A binder for this site on the enhancer of rudimentary homolog from Coccomyxa must handle a mixed surface. Helices present hydrophobic side chains beside charged ones, and neighbouring loops offer further charges and backbone groups that need hydrogen-bond partners once water is displaced. The binder is a nanobody, numbered sequentially along its chain. All structures and binding effects described here are inferred by computation, not observed.

Target sequence: MEKSHTIVLIQRTQAKNSRTFLDYESLSGAVDGICALFERDLKEKYPHQRELTYDVQQLFTWLDRLHDLSALVFDARLTAYLPFNKAWVKEKMLKQLQRQAGVR

Starting nanobody: QVQLQESGGGLVEAGGSLRLSCLGSGLTGFSYRYGWFRQAPGKEREFVASIFWPLGVTNYADSVKGRFTISRDNAKNTVYLQMSSLKPEDTAVYYCAGRRRSTPAVWGQGTQVTVSS

Folding the sequences together gives this model.
Amino acid sequence: MEKSHTIVLIQRTQAKNSRTFLDYESLSGAVDGICALFERDLKEKYPHQRELTYDVQQLFTWLDRLHDLSALVFDARLTAYLPFNKAWVKEKMLKQLQRQAGVR
Amino acid sequence: QVQLQESGGGLVEAGGSLRLSCLGSGLTGFSYRYGWFRQAPGKEREFVASIFWPLGVTNYADSVKGRFTISRDNAKNTVYLQMSSLKPEDTAVYYCAGRRRSTPAVWGQGTQVTVSS
């Protein structure tokens, strides 16, 4: 599952025309991609700050403000995409950040 | 052009304390990890402590666990190394390093810490 093609479905606002998708070659790539979307929004909010930082609480608060977020993850055994909700995505994001925190 | 600047080094008696500071004025983008390293004369540079910003997770070398604490002040864009119960073997030049997600580390110039018996 970590190396599976992953489609992230996003609806930023209540408007149906705010729906979009992004695809990634892996779940870890999808997690990085979602973080990059948040980072882009932070840069737009604070355009004059050279160095920005955030914690996982800020990231998850941002995710919760999205009208909808889900993922489709390819399962090679089923030859099909399995659907996952926002809570599952948050759990995978936390696990990936925890792995990154273990590197010196 | 200085990107990281350490301060707070000096001479201290064994058993004493010092607080090192690292000012990250030269970094741009999203900083994910800061670390402290040290190098004694004739030895290789060694890891001391690090902090991973998104989770606030810290790591320490075994030789300093329980004596040193790394922390950050987001308002001042500063990372600290609080050193307590100092020993003569802690004598070294201490370097701050910072990195973004996948780029090489950026290093400071170093600050000397000397612990006398």
């Amino acid at each position: 599952m970590e190396k599976s093609h992953t489609i992230v479905l996003i609806q930023r606002t209540q408007a149906k025309n705010s729906r979009t998708f992004l695809d990634y070659e892996s779940l870890s790539g999808a997690v990085d991609g979602i973080c990059a979307l948040f980072e882009r929004d932070l840069k737009e909010k604070y355009p004059h700050q050279r160095e920005l930082t955030y914690d996982v609480q800020q990231l998850f608060t941002w995710l919760d403000r999205l009208h909808d977020l889900s993922a489709l993850v390819f399962d090679a055994r089923l030859t099909a995409y399995l659907p996952f909700n926002k809570a599952w995505v948050k759990e995978k994001m936390l696990k990936q950040l925890q792995r990154q925190a273990g590197v010196r | 052009q200085v990107q990281l600047q350490e301060s707070g080094g000096g001479l201290v008696e064994a058993g004493g304390s010092l607080r090192l500071s690292c000012l990250g004025s030269g970094l741009t983008g999203f900083s994910y990890r800061y670390g402290w390293f040290r190098q004694a004369p004739g030895k290789e540079r060694e890891f001391v402590a690090s902090i991973f910003w998104p989770l606030g997770v810290t790591n320490y070398a075994d030789s300093v666990k329980g004596r040193f604490t790394i922390s950050r002040d987001n308002a001042k864009n500063t990372v600290y190394l609080q050193m307590s119960s100092l020993k003569p073997e802690d004598t070294a030049v201490y370097y701050c390093a910072g990195r973004r997600r996948s780029t090489p580390a950026v290093w400071g110039q170093g600050t000397q810490v000397t612990v006398s018996s």

Each trial makes one substitution in the template, the best design so far, and is compared with it.

## Trial 1: S to R at position 31

Binder S31, in CDR1, hydrogen-bonds to target E51. Arginine here is predicted to diminish binding. It forms salt bridges with target D32 and E39 and packs against L97, but binder G29 loses its backbone hydrogen bonds to target R50 and L52. The new charge pairs seem not to repay the disturbance along this target loop.

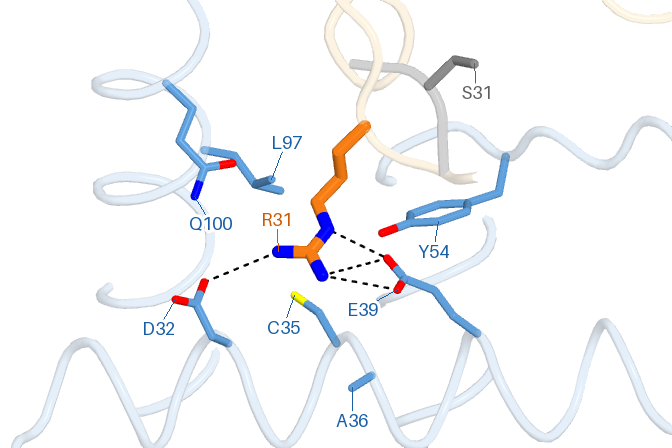
S to R at position 31 near target D32, E39 and L97, with the old binder laid onto the new pose, the old side chain gray, the new one orange and target residues blue. Each close-up shows one of several predicted models, with close polar atoms joined by dashes; the text counts only contacts that most of the models share.

## Trial 2: L to K at position 55

Binder L55, in CDR2, rests against target V56, L97 and Q98. With lysine, computed binding goes down sharply, and no reliable pose emerges. A charged amine is probably costly to bury in this largely hydrophobic patch.

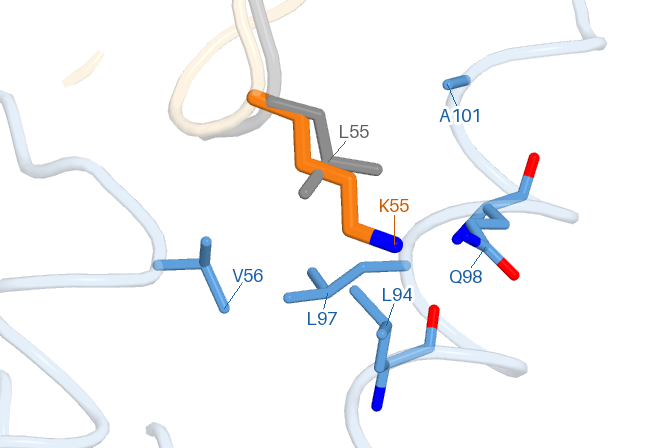
L to K at position 55 near target V56, L97 and Q98, with the variant laid onto the template's pose.

## Trial 3: L to H at position 27

Binder L27, in CDR1, lies against target E51. Histidine leaves predicted binding about the same, so the template stays. It only grazes target R50. Binder S31 and N77 lose hydrogen bonds to E51, while binder Y34 gains packing there and R101 pairs with target D32. These shifts may offset one another.

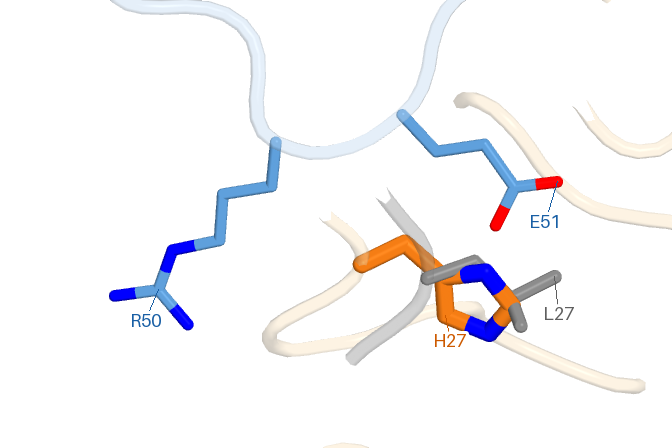
L to H at position 27 near target R50 and E51, with the old binder laid onto the new pose.

## Trial 4: L to V at position 55

This substitution shortens the binder leucine that touches target V56, L97 and Q98. The variant is predicted to bind more weakly and cannot be placed with confidence. Valine is hydrophobic too, so the patch probably needs leucine's reach and shape as well as its nonpolar character.

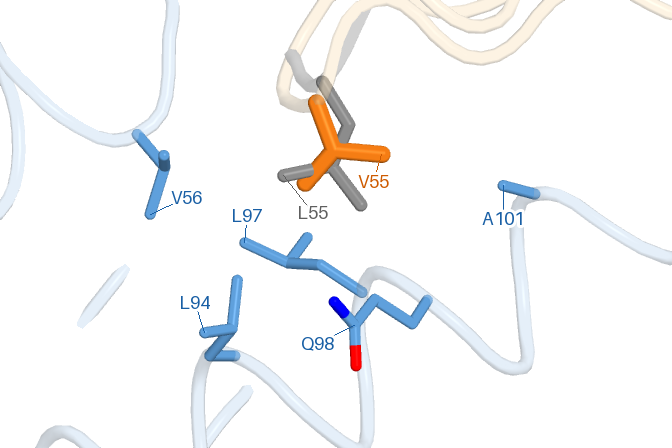
L to V at position 55 near target V56, L97 and Q98.

## Trial 5: T to I at position 58

Binder T58, in CDR2, makes no consistent contact with the target. Isoleucine is predicted to boost binding, and this variant becomes the template. The new residue also stays clear of the target. Elsewhere, binder R101 gains a salt bridge with target D32, and binder L27 leaves target E51. That bridge also appears in trial 3 without benefit, so the contacts do not readily explain the gain.

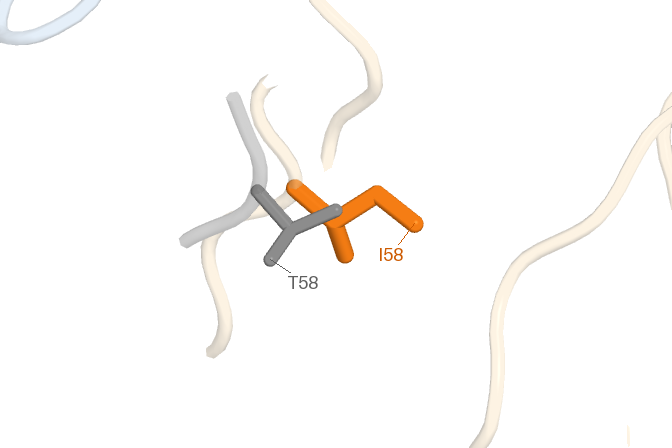
T to I at position 58, with no target residue close enough to draw.

## Trial 6: S to G at position 31

In the new template, binder S31 packs against and hydrogen-bonds to target E51, and its backbone bonds to that of target L52. Glycine comes out far behind in the prediction, with no dependable pose. Removing the side chain eliminates the hydroxyl and may loosen the backbone that faces L52.

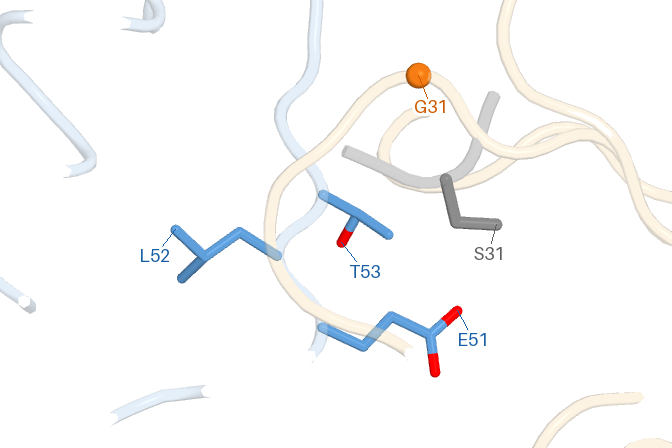
S to G at position 31 near target E51, L52 and T53, with the variant laid onto the template's pose.

## Trial 7: Y to R at position 32

Binder Y32, in CDR1, hydrogen-bonds to target E39 and Y54 and packs against the latter. With arginine, computed binding is essentially unchanged, and the template is kept. Arginine forms a salt bridge with E39 and hydrogen bonds to target Y54 and Q100, which plausibly compensate for the lost ring packing.

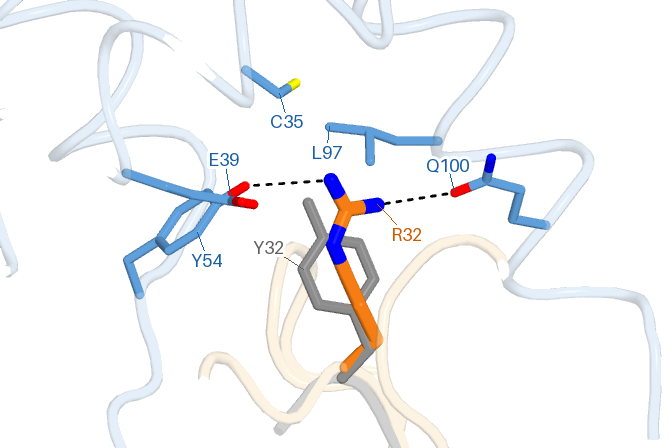
Y to R at position 32 near target E39, Y54 and Q100.

## Trial 8: S to N at position 31

A larger polar residue replaces the binder serine that contacts target E51 and the L52 backbone. The variant is less likely to bind, by the model. Asparagine keeps both the packing and the hydrogen bond with E51 but loses the backbone bond to L52. Its extra bulk may hold the two chains slightly apart.

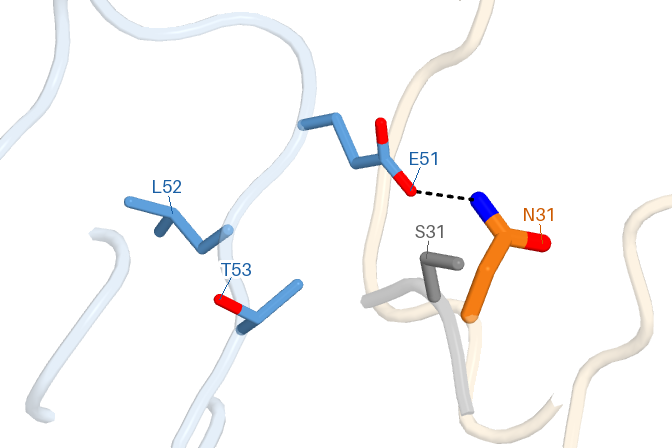
S to N at position 31 near target E51, L52 and T53.

## Trial 9: Y to F at position 34

Binder Y34, in CDR1, packs against target E51 and hydrogen-bonds to it. Phenylalanine is predicted to diminish binding. Its ring barely reaches E51, although binder L27 regains contact there. One possible reading is that a large ring suits this spot beside a carboxylate only when it carries a hydroxyl.

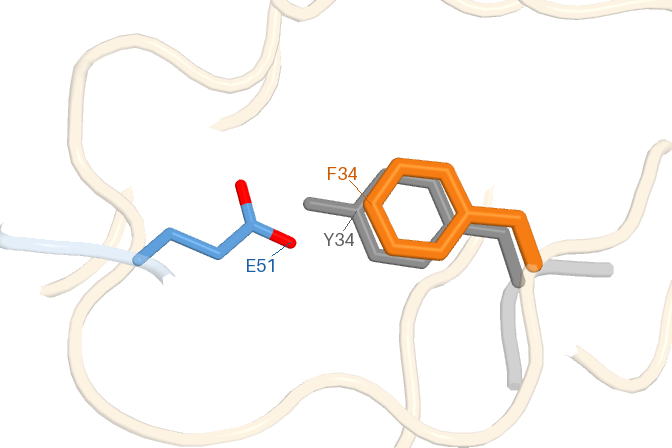
Y to F at position 34 beside target E51.

## Trial 10: G to N at position 29

Binder G29, in CDR1, makes backbone hydrogen bonds with target R50 and L52. Asparagine comes out behind in the prediction. It merely brushes target K43 and E51, the backbone bonds disappear, and binder S31 loses its hold on target E51 and L52. New contacts from binder R33 and W53 do not make up the difference. The close pairing of backbones probably depends on glycine's small size or conformational freedom.

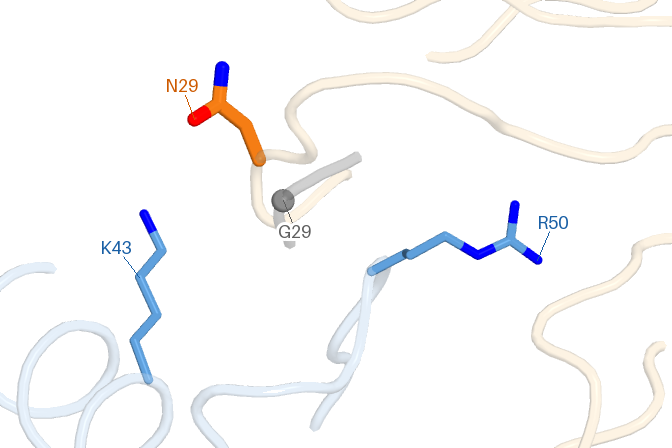
G to N at position 29 near target K43 and R50.

## Trial 11: P to I at position 54

Binder P54, in CDR2, packs against target L97 and shares a backbone hydrogen bond with target V56. With isoleucine, computed binding goes down. The new residue keeps both interactions and adds packing against target Y54, D55 and V56, but binder S31 and Y32 lose packing on target E51 and Y54, respectively. Proline's compact, rigid ring may seat the binder better.

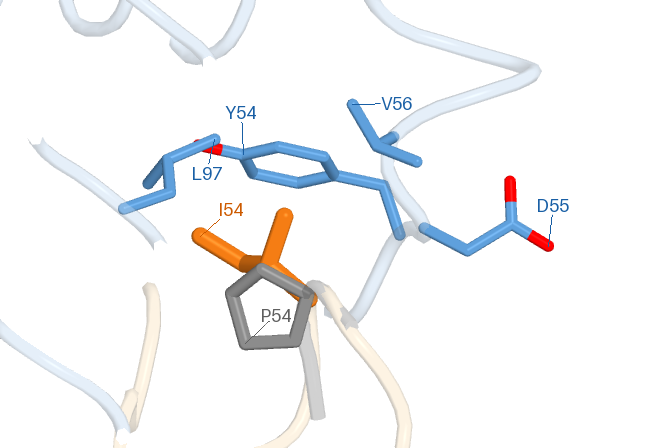
P to I at position 54 near target Y54, D55, V56 and L97.

## Trial 12: T to G at position 103

Binder T103, in CDR3, has no lasting contact with the target. The glycine variant is predicted to bind more tightly and becomes the template, retaining I58. Glycine makes no stable contact either, but binder Y32 now packs against target L97. A more flexible CDR3 might let neighbouring residues settle, though the contacts do not establish this.

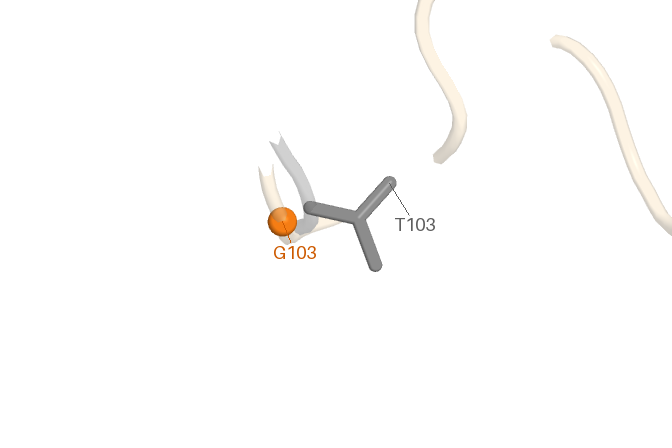
T to G at position 103, with no target residue within drawing range.

## Trial 13: Y to R at position 32

In this template, binder Y32 hydrogen-bonds to target Y54 and packs against Y54 and L97. Arginine again comes out level in the prediction and is not adopted. It hydrogen-bonds to target Y54 and Q100, this time without bridging to E39. Reaching Y54 with a hydrogen bond, as both residues do, may matter more than aromatic character.

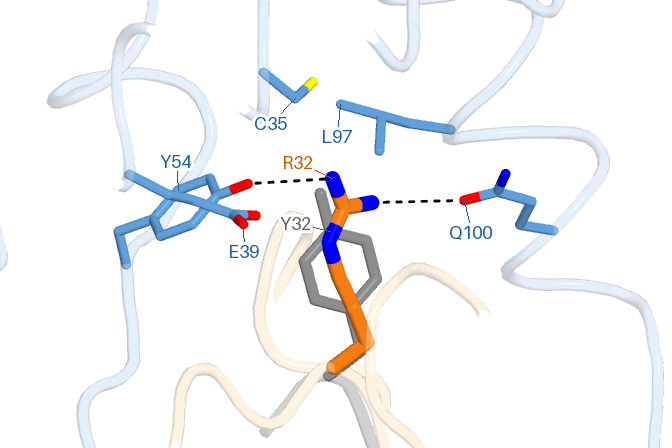
Y to R at position 32 near target Y54, L97 and Q100.

## Trial 14: S to I at position 31

A branched hydrophobic residue replaces the binder serine facing target E51 and L52. This variant is predicted to bind more weakly. Isoleucine keeps the E51 packing and the L52 backbone bond, but its side chain cannot hydrogen-bond. Binder F30 also loses contact with target K43, and binder Y32 trades target L97 for a hydrogen bond to E39. The position appears to favor a side chain that is both small and polar.

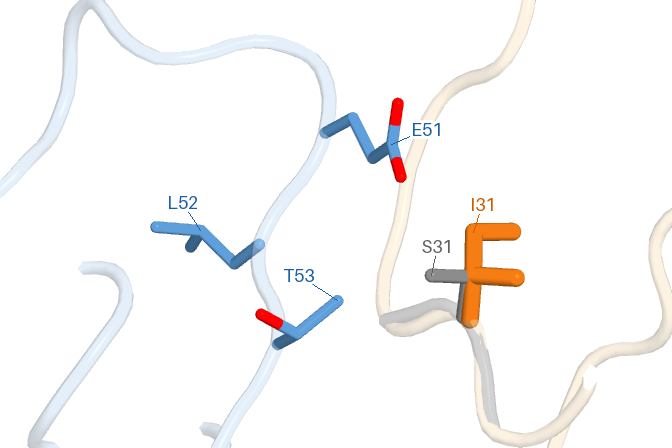
S to I at position 31 near target E51, L52 and T53.

## Trial 15: G to H at position 29

This substitution adds a ring where binder G29 pairs with the backbone of target R50 and L52. The variant is much less likely to bind, by the model. Histidine only skims target R50, E51 and L52, and both backbone bonds are gone. As with asparagine, a side chain seems to obstruct the close approach.

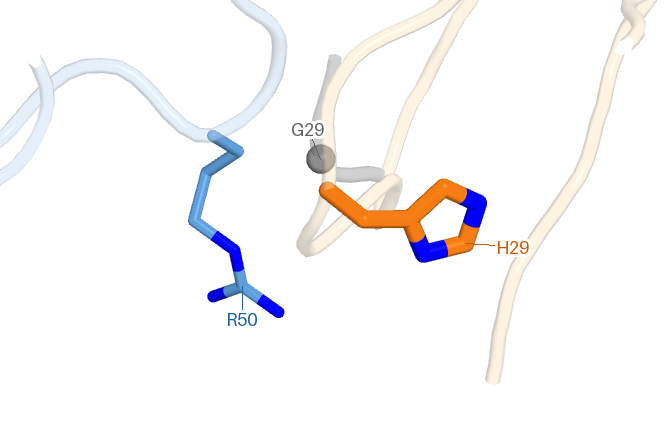
G to H at position 29 beside target R50.

## Trial 16: P to R at position 54

A long, charged residue replaces the binder proline that contacts target V56 and L97. Arginine is predicted to diminish binding greatly, and its pose is uncertain. It probably gives up proline's rigidity while forcing bulk and charge against a hydrophobic surface.

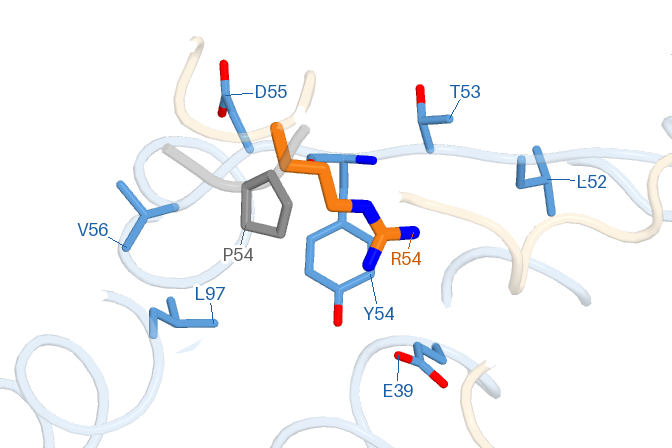
P to R at position 54 near target Y54, V56 and L97, with the variant laid onto the template's pose.

## Trial 17: Y to I at position 34

Binder Y34 still packs against and hydrogen-bonds to target E51. Isoleucine leaves computed binding about where it is, and the template stands. It makes no regular target contact, and binder S31 also loses its hydrogen bond to E51. The tyrosine's bond is therefore not essential in the model, and the contacts leave unexplained why isoleucine is tolerated when phenylalanine is not.

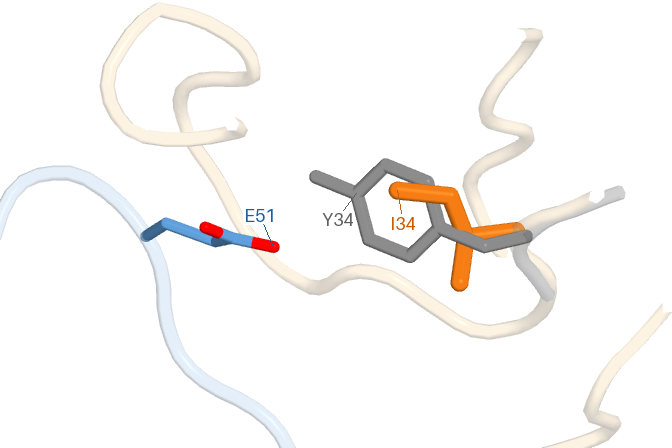
Y to I at position 34 beside target E51.

## Trial 18: R to P at position 33

Binder R33, in CDR1, hydrogen-bonds to the backbone of target Q100 and V103. Proline comes out far behind in the prediction and yields no trustworthy pose. It cannot donate these bonds and may also distort CDR1, and this trial does not separate the two effects.

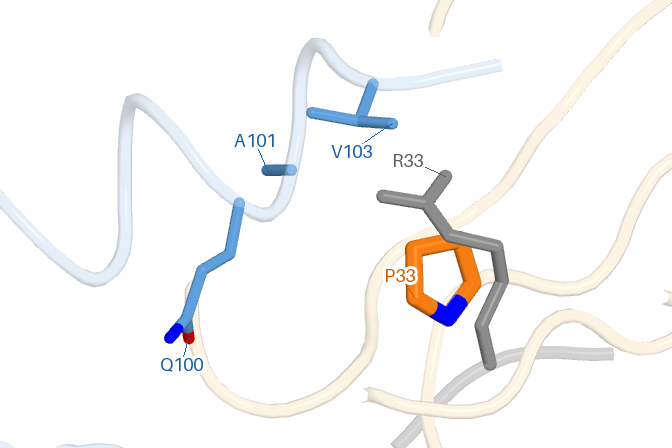
R to P at position 33 near target Q100, A101 and V103.

## The best design and what the target favors

The best design carries T to I at position 58 and T to G at position 103. It comes out far ahead of the starting nanobody in the prediction, with a confidently modelled interface.

Final nanobody: QVQLQESGGGLVEAGGSLRLSCLGSGLTGFSYRYGWFRQAPGKEREFVASIFWPLGVINYADSVKGRFTISRDNAKNTVYLQMSSLKPEDTAVYYCAGRRRSGPAVWGQGTQVTVSS

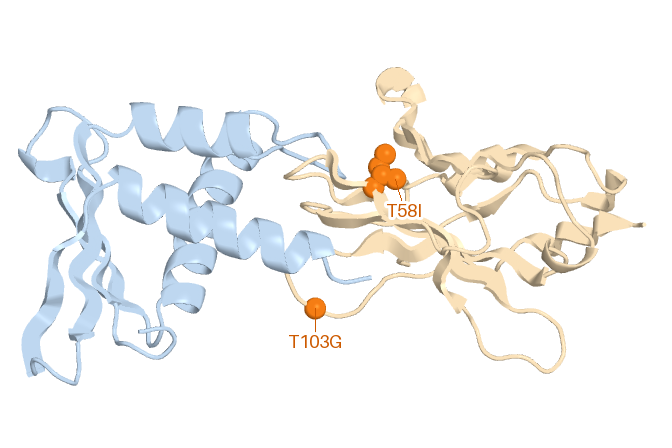
The final complex, with the target pale blue, the binder pale orange and the side chains that differ from the start as orange spheres.

The predictions favor a CDR1 that lies close along target R50 to L52, with glycine at binder position 29 and a small, polar serine at 31. Binder F30, which is not varied, packs against target E39, L42, K43, L52 and Y54. Binder position 32 accepts tyrosine or arginine, both hydrogen-bonding to target Y54, and position 34 accepts tyrosine or isoleucine. Arginine at 33 reaches the target backbone at Q100 and V103, while binder R101, also not varied, pairs with target D32 and E39.

In CDR2, the predictions favor rigid proline at 54 and full-length hydrophobic leucine at 55 against target V56 and L97. Away from direct contact, they favor isoleucine at 58 and glycine at 103. They disfavor added side chains at binder position 29, larger residues or glycine at 31, proline at 33, phenylalanine at 34, isoleucine at 54, valine at 55, and positive charge at 54 or 55. New contacts appear to be a poor trade when they disturb the backbone pairing and packing already in place.